# Shaping a minibinder against a VapC family toxin

The binder covers a largely hydrophobic surface of its target: a helix rich in phenylalanine, the exposed edge of a short strand, and a neighbouring patch of helix and loops that includes the C-terminal tryptophan. The target is a VapC family toxin from a type II toxin-antitoxin system of Alphaproteobacteria.

Target sequence: MTPFVDRLLPIFEAQFGRVATLTPEVSLKAGLLDWSHRDPFDRVLAASAIHYELPLVSADVTFDQLAEQKGWVARIW

Starting binder, 70 residues: MKELIEAFAELLGGISEERVKKIFKRMIEVAPGEDVEVLILPPKSSSSRYSVGEFLIFTVSKEEIEKALQ

Predicted structure:
């Protein structure tokens, strides 16, 4: 179990994943986002989801407050 | 076996395989094309190649997800 996960997880991440680049546009969007939630990290995450037009995988239902924002796709959990 | 489901569960911090299956079904529902792309914040892991706090764009074909759900 543990040796399998140690071997598979890095390969899985390399094969299926890439870093979502934090751009100045994303940073500005996070600051201007019409959202009462103040956590700067969560605001950058939400802004990234909007910028890339990607669903966000998150257990945090607070992101559902963004459902009517332009560019917001979905929260998946 | 269901290696994709197990790996994705570990990527998200050891969430249940039942939760991963629900996530995968939703991915298929929302994706516009042959591939699913989603934004993830992976938790810390000793095996992860990504730094804490980096956002990951995860991309997989719907075909691979469907095979994992069989």
């Amino acid at each position: 179990m543990t040796p399998f996960v140690d071997r598979l997880l890095p390969i899985f991440e390399a094969q299926f994943g890439r870093v979502a680049t934090l751009t100045p546009e994303v940073s500005l969007k996070a600051g201007l986002l019409d959202w009462s939630h103040r956590d700067p990290f969560d605001r950058v995450l939400a802004a990234s989801a909007i910028h890339y037009e990607l669903p966000l995988v998150s257990a945090d239902v607070t992101f559902d407050q963004l459902a009517e924002q332009k560019g917001w796709v979905a929260r998946i959990w | 076996m269901k290696e994709l489901i197990e790996a994705f569960a570990e990527l998200l911090g050891g969430i249940s395989e039942e939760r991963v299956k629900k996530i995968f079904k939703r991915m298929i529902e929302v994706a516009p094309g042959e591939d699913v792309e989603v934004l993830i914040l992976p938790p810390k892991s000793s095996s992860s190649r990504y730094s804490v706090g980096e956002f990951l764009i995860f991309t997989v074909s719907k075909e691979e997800i469907e095979k994992a759900l069989q």

Every complex structure here is a prediction, and each effect on binding is judged from the computed interface rather than measured. Swaps are always in the binder. Each trial starts from the best design so far, and its swaps carry forward only if they improve on that design.

## Trial 1

Q: What do E54→Y in a loop and I57→H in strand 2 do together?

A: Predicted binding is about the same, so neither is kept. Binder I57 pairs its backbone with target R18 and nestles against target R18, A20, Y52 and L54, whereas histidine only grazes that site. Position 54 stays peripheral. The binder shifts and its L12 reaches target V57 and W77, which may offset the loss.

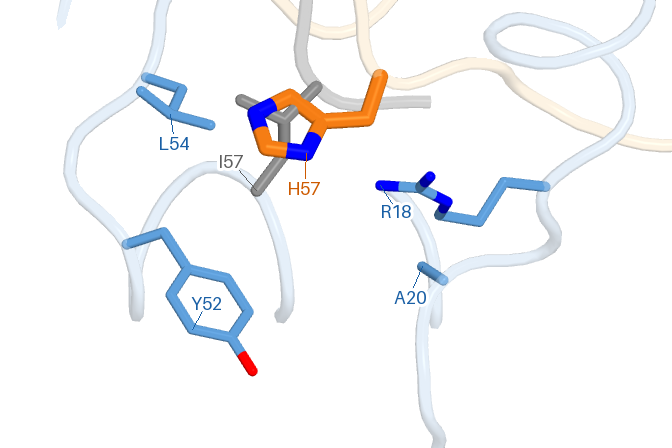
The I57→H swap near target R18, A20, Y52 and L54, with the old side chain gray, the new one orange and target residues blue. Here and below, any dashes link polar atoms that lie close in one sampled model; some don't hold up in repeat predictions, and the text doesn't count them.

## Trial 2

Q: How does the design fare with E6→R in helix 1 and V52→P in a loop?

A: The pair is predicted to boost binding, and both swaps carry forward. Position 6 only brushes target F4 before and after, and position 52 has no lasting contact, although binder L41 gains target L45. Proline may stiffen the loop, but the contacts give no clear explanation, and neither swap can be credited alone.

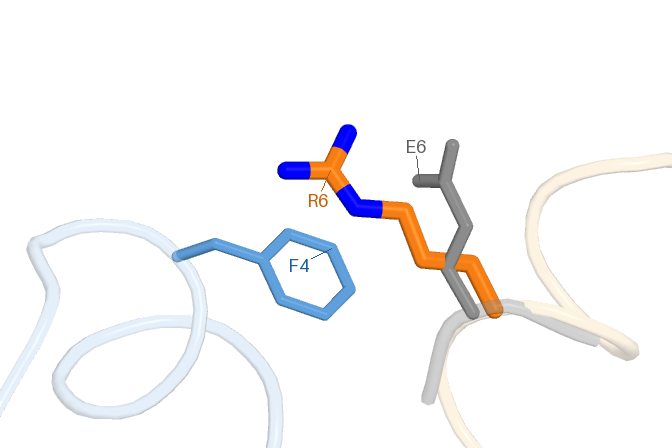
The E6→R swap beside target F4.

## Trial 3

Q: What follows from A7→L in helix 1?

A: A boost in binding is predicted, and L7 joins R6 and P52 in the best design so far. Alanine touches only target F12, while leucine also reaches target L8 and L9. The larger side chain probably covers this hydrophobic helix face more fully. Nearby, binder M1 settles against target F12 and F16.

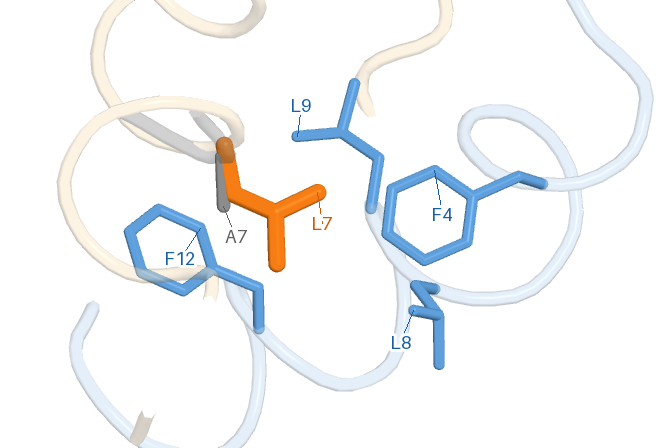
The A7→L swap with target F4, L8, L9 and F12.

## Trial 4

Q: What happens with L39→N in strand 1?

A: It is predicted to diminish binding greatly and is discarded. Leucine sits among target L45, S48, A49, L54 and L56. Asparagine keeps the backbone hydrogen bonds to target P55 and V57 and adds a bond to target S48, but gives up the packing against that helix. A polar amide seems a poor fit for so hydrophobic a pocket.

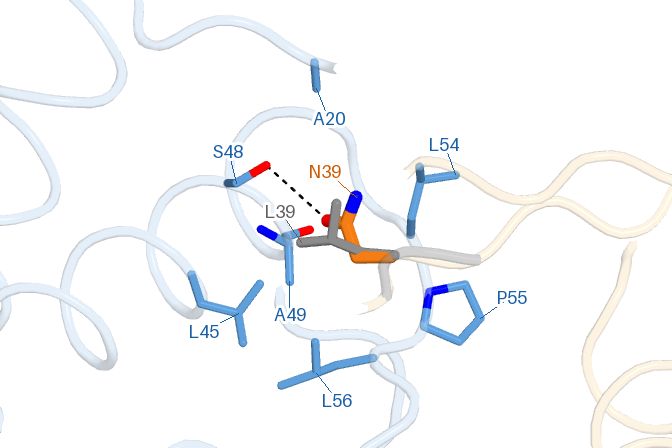
The L39→N swap among target L45, S48, A49, L54 and L56.

## Trial 5

Q: What is the effect of S46→F in a loop with E66→R in helix 3?

A: Modelled binding hardly changes, and both are set aside. Serine has no regular partner, while phenylalanine lies against target L9 and E13. Position 66 stays off the interface. Meanwhile binder F8 and L11 lose their hold on target F12, so gains and losses may cancel.

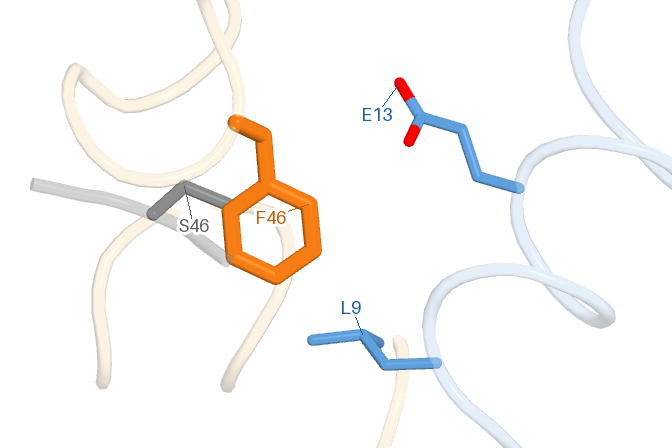
The S46→F swap near target L9 and E13, with the old binder laid onto the new pose.

## Trial 6

Q: Where do E54→D in a loop and T59→R in strand 2 lead?

A: Together they sharply diminish predicted binding and are dropped. Aspartate rests more firmly on target V19 than glutamate does, and arginine keeps threonine's backbone hydrogen bond to target F16. Binder M1 and E3 lose their contacts, but nothing at the swapped positions explains a fall this large.

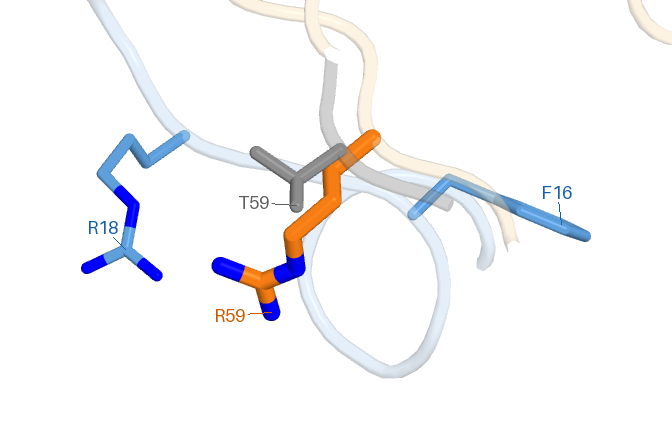
The T59→R swap beside target F16 and R18.

## Trial 7

Q: How do L11→N in helix 1 and V30→E in helix 2 affect the design?

A: Binding is predicted to diminish, so neither stays. Leucine lies against target F12 and E13, and asparagine retains only the former. Glutamate presses on target A74 and I76, which valine merely skims. Both swaps put polar groups beside hydrophobic surface, a possible cost that this trial cannot divide between them.

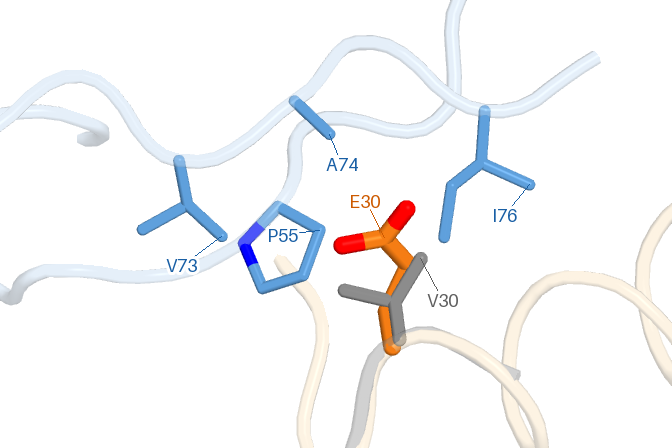
The V30→E swap with target P55, A74 and I76.

## Trial 8

Q: What comes of R19→F in helix 2 plus V38→M in strand 1?

A: Computed binding is greatly diminished, and the pair is rejected. Phenylalanine still touches target W77 but cannot make arginine's hydrogen bond to its backbone. Valine contacts target P55 and V57, whereas methionine keeps only the latter. A compact, branched residue may suit this strand better, though the swaps are not tested separately.

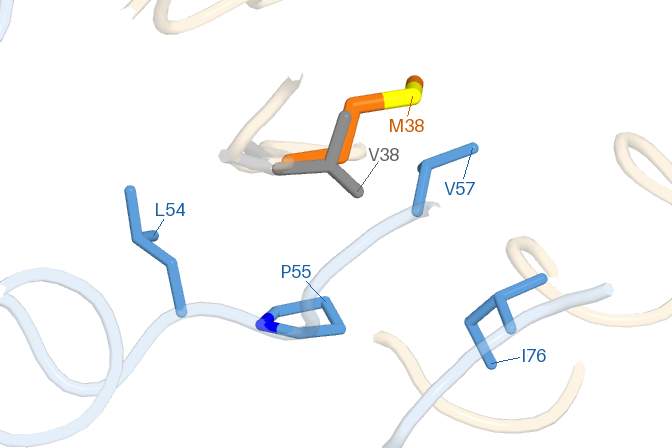
The V38→M swap near target L54, P55, V57 and I76.

## Trial 9

Q: What does the loop swap S45→A do?

A: It leaves predicted binding essentially level and is not adopted. Neither serine nor alanine touches the target consistently. Binder R49 loses its contact with target P10 and its backbone hydrogen bond to target E13, which suggests that those interactions contribute little.

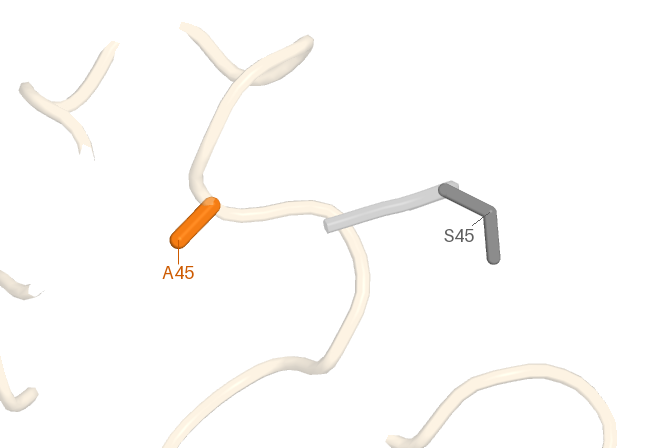
The S45→A swap, with the old binder laid onto the new pose and no target residue close enough to draw.

## Trial 10

Q: How does I57→T in strand 2 turn out?

A: This swap is predicted to diminish binding severely, so isoleucine stays. Threonine preserves the backbone pairing with target R18 but loses the packing against target R18, A20, Y52 and L54. It is probably too small and polar to cover that patch. Histidine also loses packing in trial 1 without a similar penalty, but there a second swap and a shifted pose may compensate.

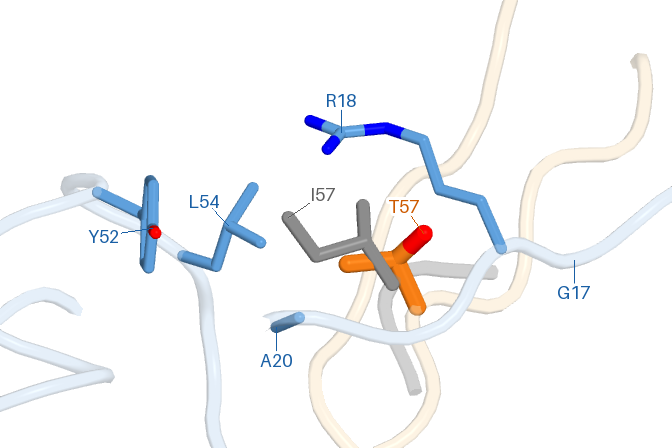
The I57→T swap among target R18, A20, Y52 and L54.

## Trial 11

Q: What results from I40→P in strand 1?

A: Predicted binding diminishes steeply, and the swap is discarded. Isoleucine leans on target V57, which proline scarcely reaches. Proline also lacks a backbone NH and tends to distort strands, so it may disturb the local geometry. Neighbouring binder L41 forms a new backbone hydrogen bond with target V57 and touches target S58 and F63, without rescuing the design.

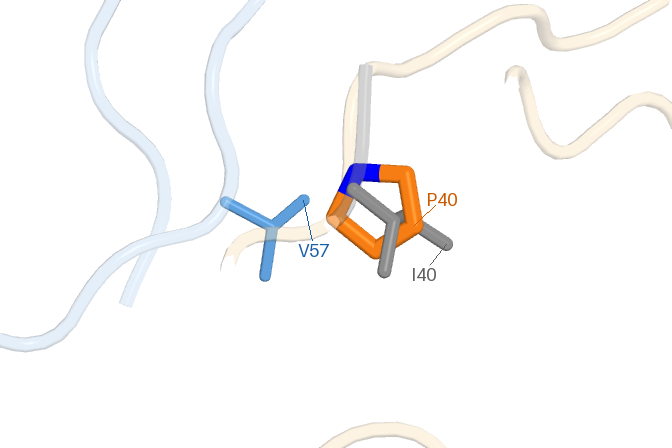
The I40→P swap beside target V57.

## Trial 12

Q: What happens when L39→V in strand 1 accompanies Y50→F in a loop?

A: The combination is predicted to diminish binding greatly and is dropped. Valine keeps the backbone pairing but no longer reaches target L45 and S48. Phenylalanine stays on target V19 but, lacking tyrosine's hydroxyl, loses the hydrogen bonds to the backbone of target E13 and G17. The pose also shifts, and either swap could be responsible.

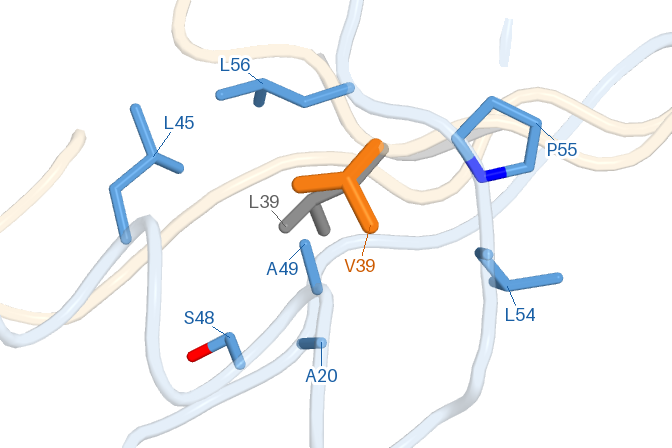
The L39→V swap among target L45, S48, A49, L54 and L56.

## Trial 13

Q: How do R6→E in helix 1 and S48→K in a loop fare?

A: No real change in binding is predicted, so binder R6 and S48 remain. Arginine rests on target F4 in the best design so far, while glutamate just grazes target V5. Lysine gives up serine's hydrogen bond to target E13. Both original contacts appear dispensable in this setting.

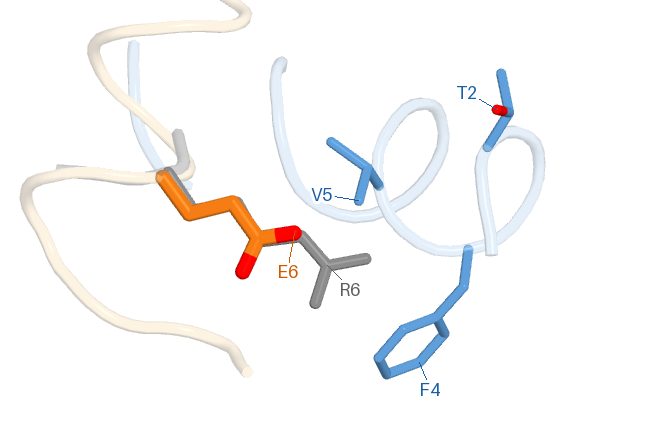
The R6→E swap near target T2, F4 and V5.

## Trial 14

Q: What do L4→M in helix 1 and I40→F in strand 1 bring?

A: They strongly diminish modelled binding, and neither is kept. Position 4 moves from target F12 to target F16, while position 40 leaves target V57 for target F12. Both new side chains are still hydrophobic, so shape is the likelier problem, though the share of each swap is unknown.

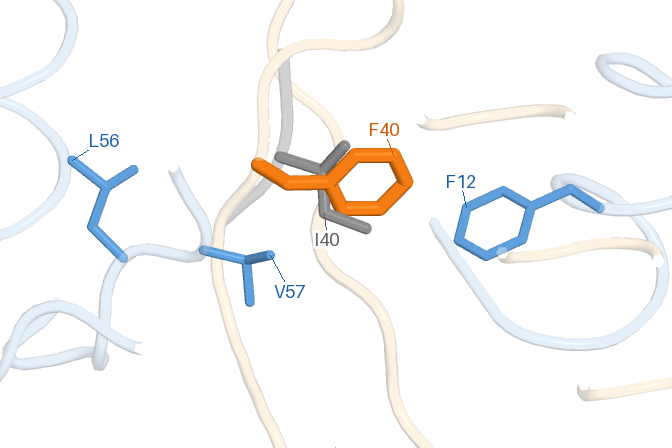
The I40→F swap with target F12, L56 and V57.

## Trial 15

Q: How does the design respond to F8→I in helix 1?

A: Binding is predicted to diminish greatly, so phenylalanine is retained. Its ring meets target F12, whereas isoleucine makes no lasting contact with the target. Binder M1 and E3 also lose their partners. The ring may both supply aromatic packing and help to seat helix 1.

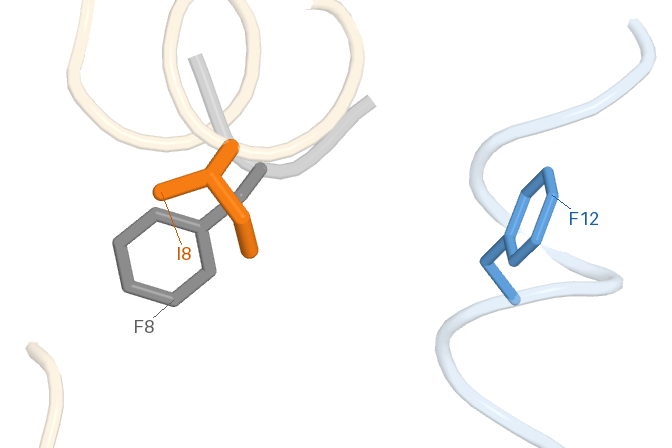
The F8→I swap beside target F12.

## Trial 16

Q: What is the outcome of E37→L in strand 1?

A: The swap is predicted to diminish binding sharply and is rejected. Glutamate forms a salt bridge with target R18 and touches target L54. Leucine keeps only the latter contact, and the binder shifts. The charge pair probably helps to hold this strand in place.

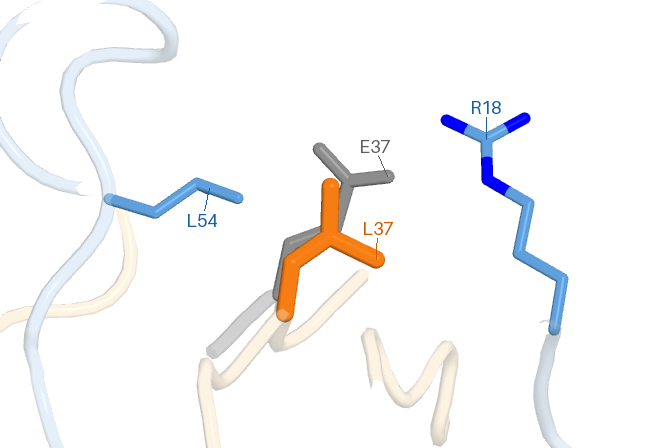
The E37→L swap near target R18 and L54.

## Trial 17

Q: What follows from R19→G in helix 2?

A: Expected binding stays about the same, and the swap is not carried forward. Glycine loses both the packing against target W77 and the hydrogen bond to its backbone, so these seem to matter little. That points toward V38→M as the trouble in trial 8, although phenylalanine at position 19 could carry a cost of its own.

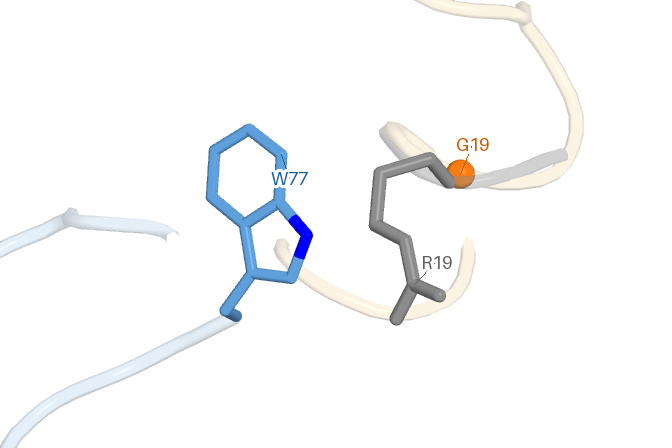
The R19→G swap beside target W77.

## Trial 18

Q: Where do L11→H in helix 1 and G53→S in a loop leave the design?

A: Predicted binding holds steady, and neither is adopted. Histidine loses leucine's contact with target F12 but stays against target E13 and hydrogen-bonds to it, perhaps an even trade. Serine loses glycine's faint touch on target F41. Position 11 can evidently accept a polar residue, so polarity there cannot by itself explain trial 7.

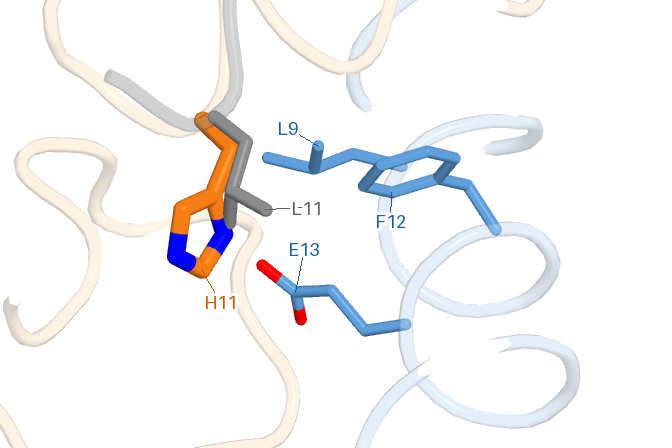
The L11→H swap with target L9, F12 and E13.

## Trial 19

Q: What does I23→V in helix 2 do?

A: It makes little difference to computed binding, and isoleucine stays. Valine is one carbon smaller but contacts the same target residues, V57, I76 and W77. Either branched hydrophobic side chain appears sufficient for this patch.

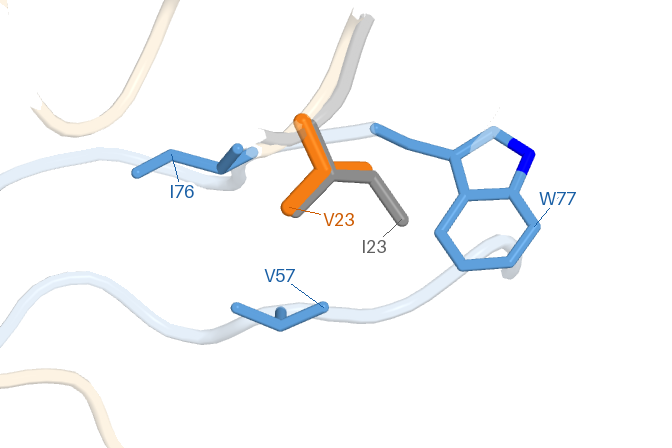
The I23→V swap near target V57, I76 and W77.

## The final design

The best design overall comes from trial 3 and carries E6→R, A7→L and V52→P. Together, these swaps are predicted to boost binding greatly over the start, and the interface is modelled with confidence.

Final sequence: MKELIRLFAELLGGISEERVKKIFKRMIEVAPGEDVEVLILPPKSSSSRYSPGEFLIFTVSKEEIEKALQ

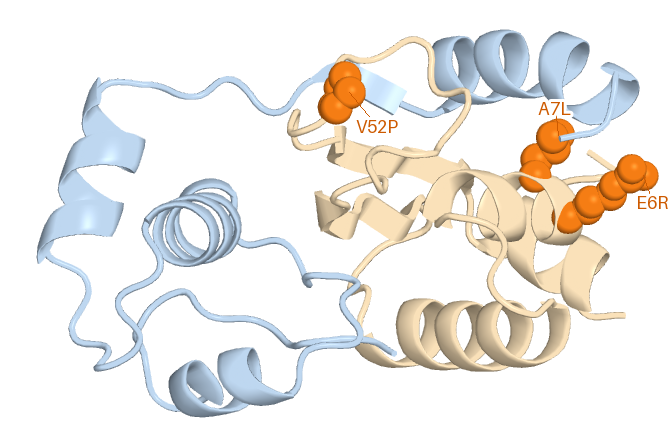
The whole final complex, with the target pale blue, the binder pale orange and the side chains that differ from the start as orange spheres.

## What this target wants from a binder

The predictions favor well-fitted hydrophobic cover for the target's first helix. Leucine at binder position 7 spans target L8, L9 and F12 and is the only gain traced to a single swap. Beside it, position 8 does far better with phenylalanine than with isoleucine.

They also favor binder strands that combine backbone pairing with suitable side chains. Binder L39 fills the pocket lined by target L45, S48, A49, L54 and L56, binder I57 covers target A20, Y52 and L54, and binder E37 offers a negative charge to target R18. Branched hydrophobic residues at binder positions 38 and 40 and the hydroxyl of binder Y50 are sensible to keep, though much of that evidence comes from paired swaps.

Binder positions 19, 23 and 45 tolerate smaller residues, and positions 6, 11, 46 and 48 each accept a change within a paired trial. The predictions argue against proline at position 40, small polar residues at positions 39 and 57, and removal of the salt bridge to target R18. In these models, intact backbone hydrogen bonds are not enough when the side chains stop fitting the surface beside them.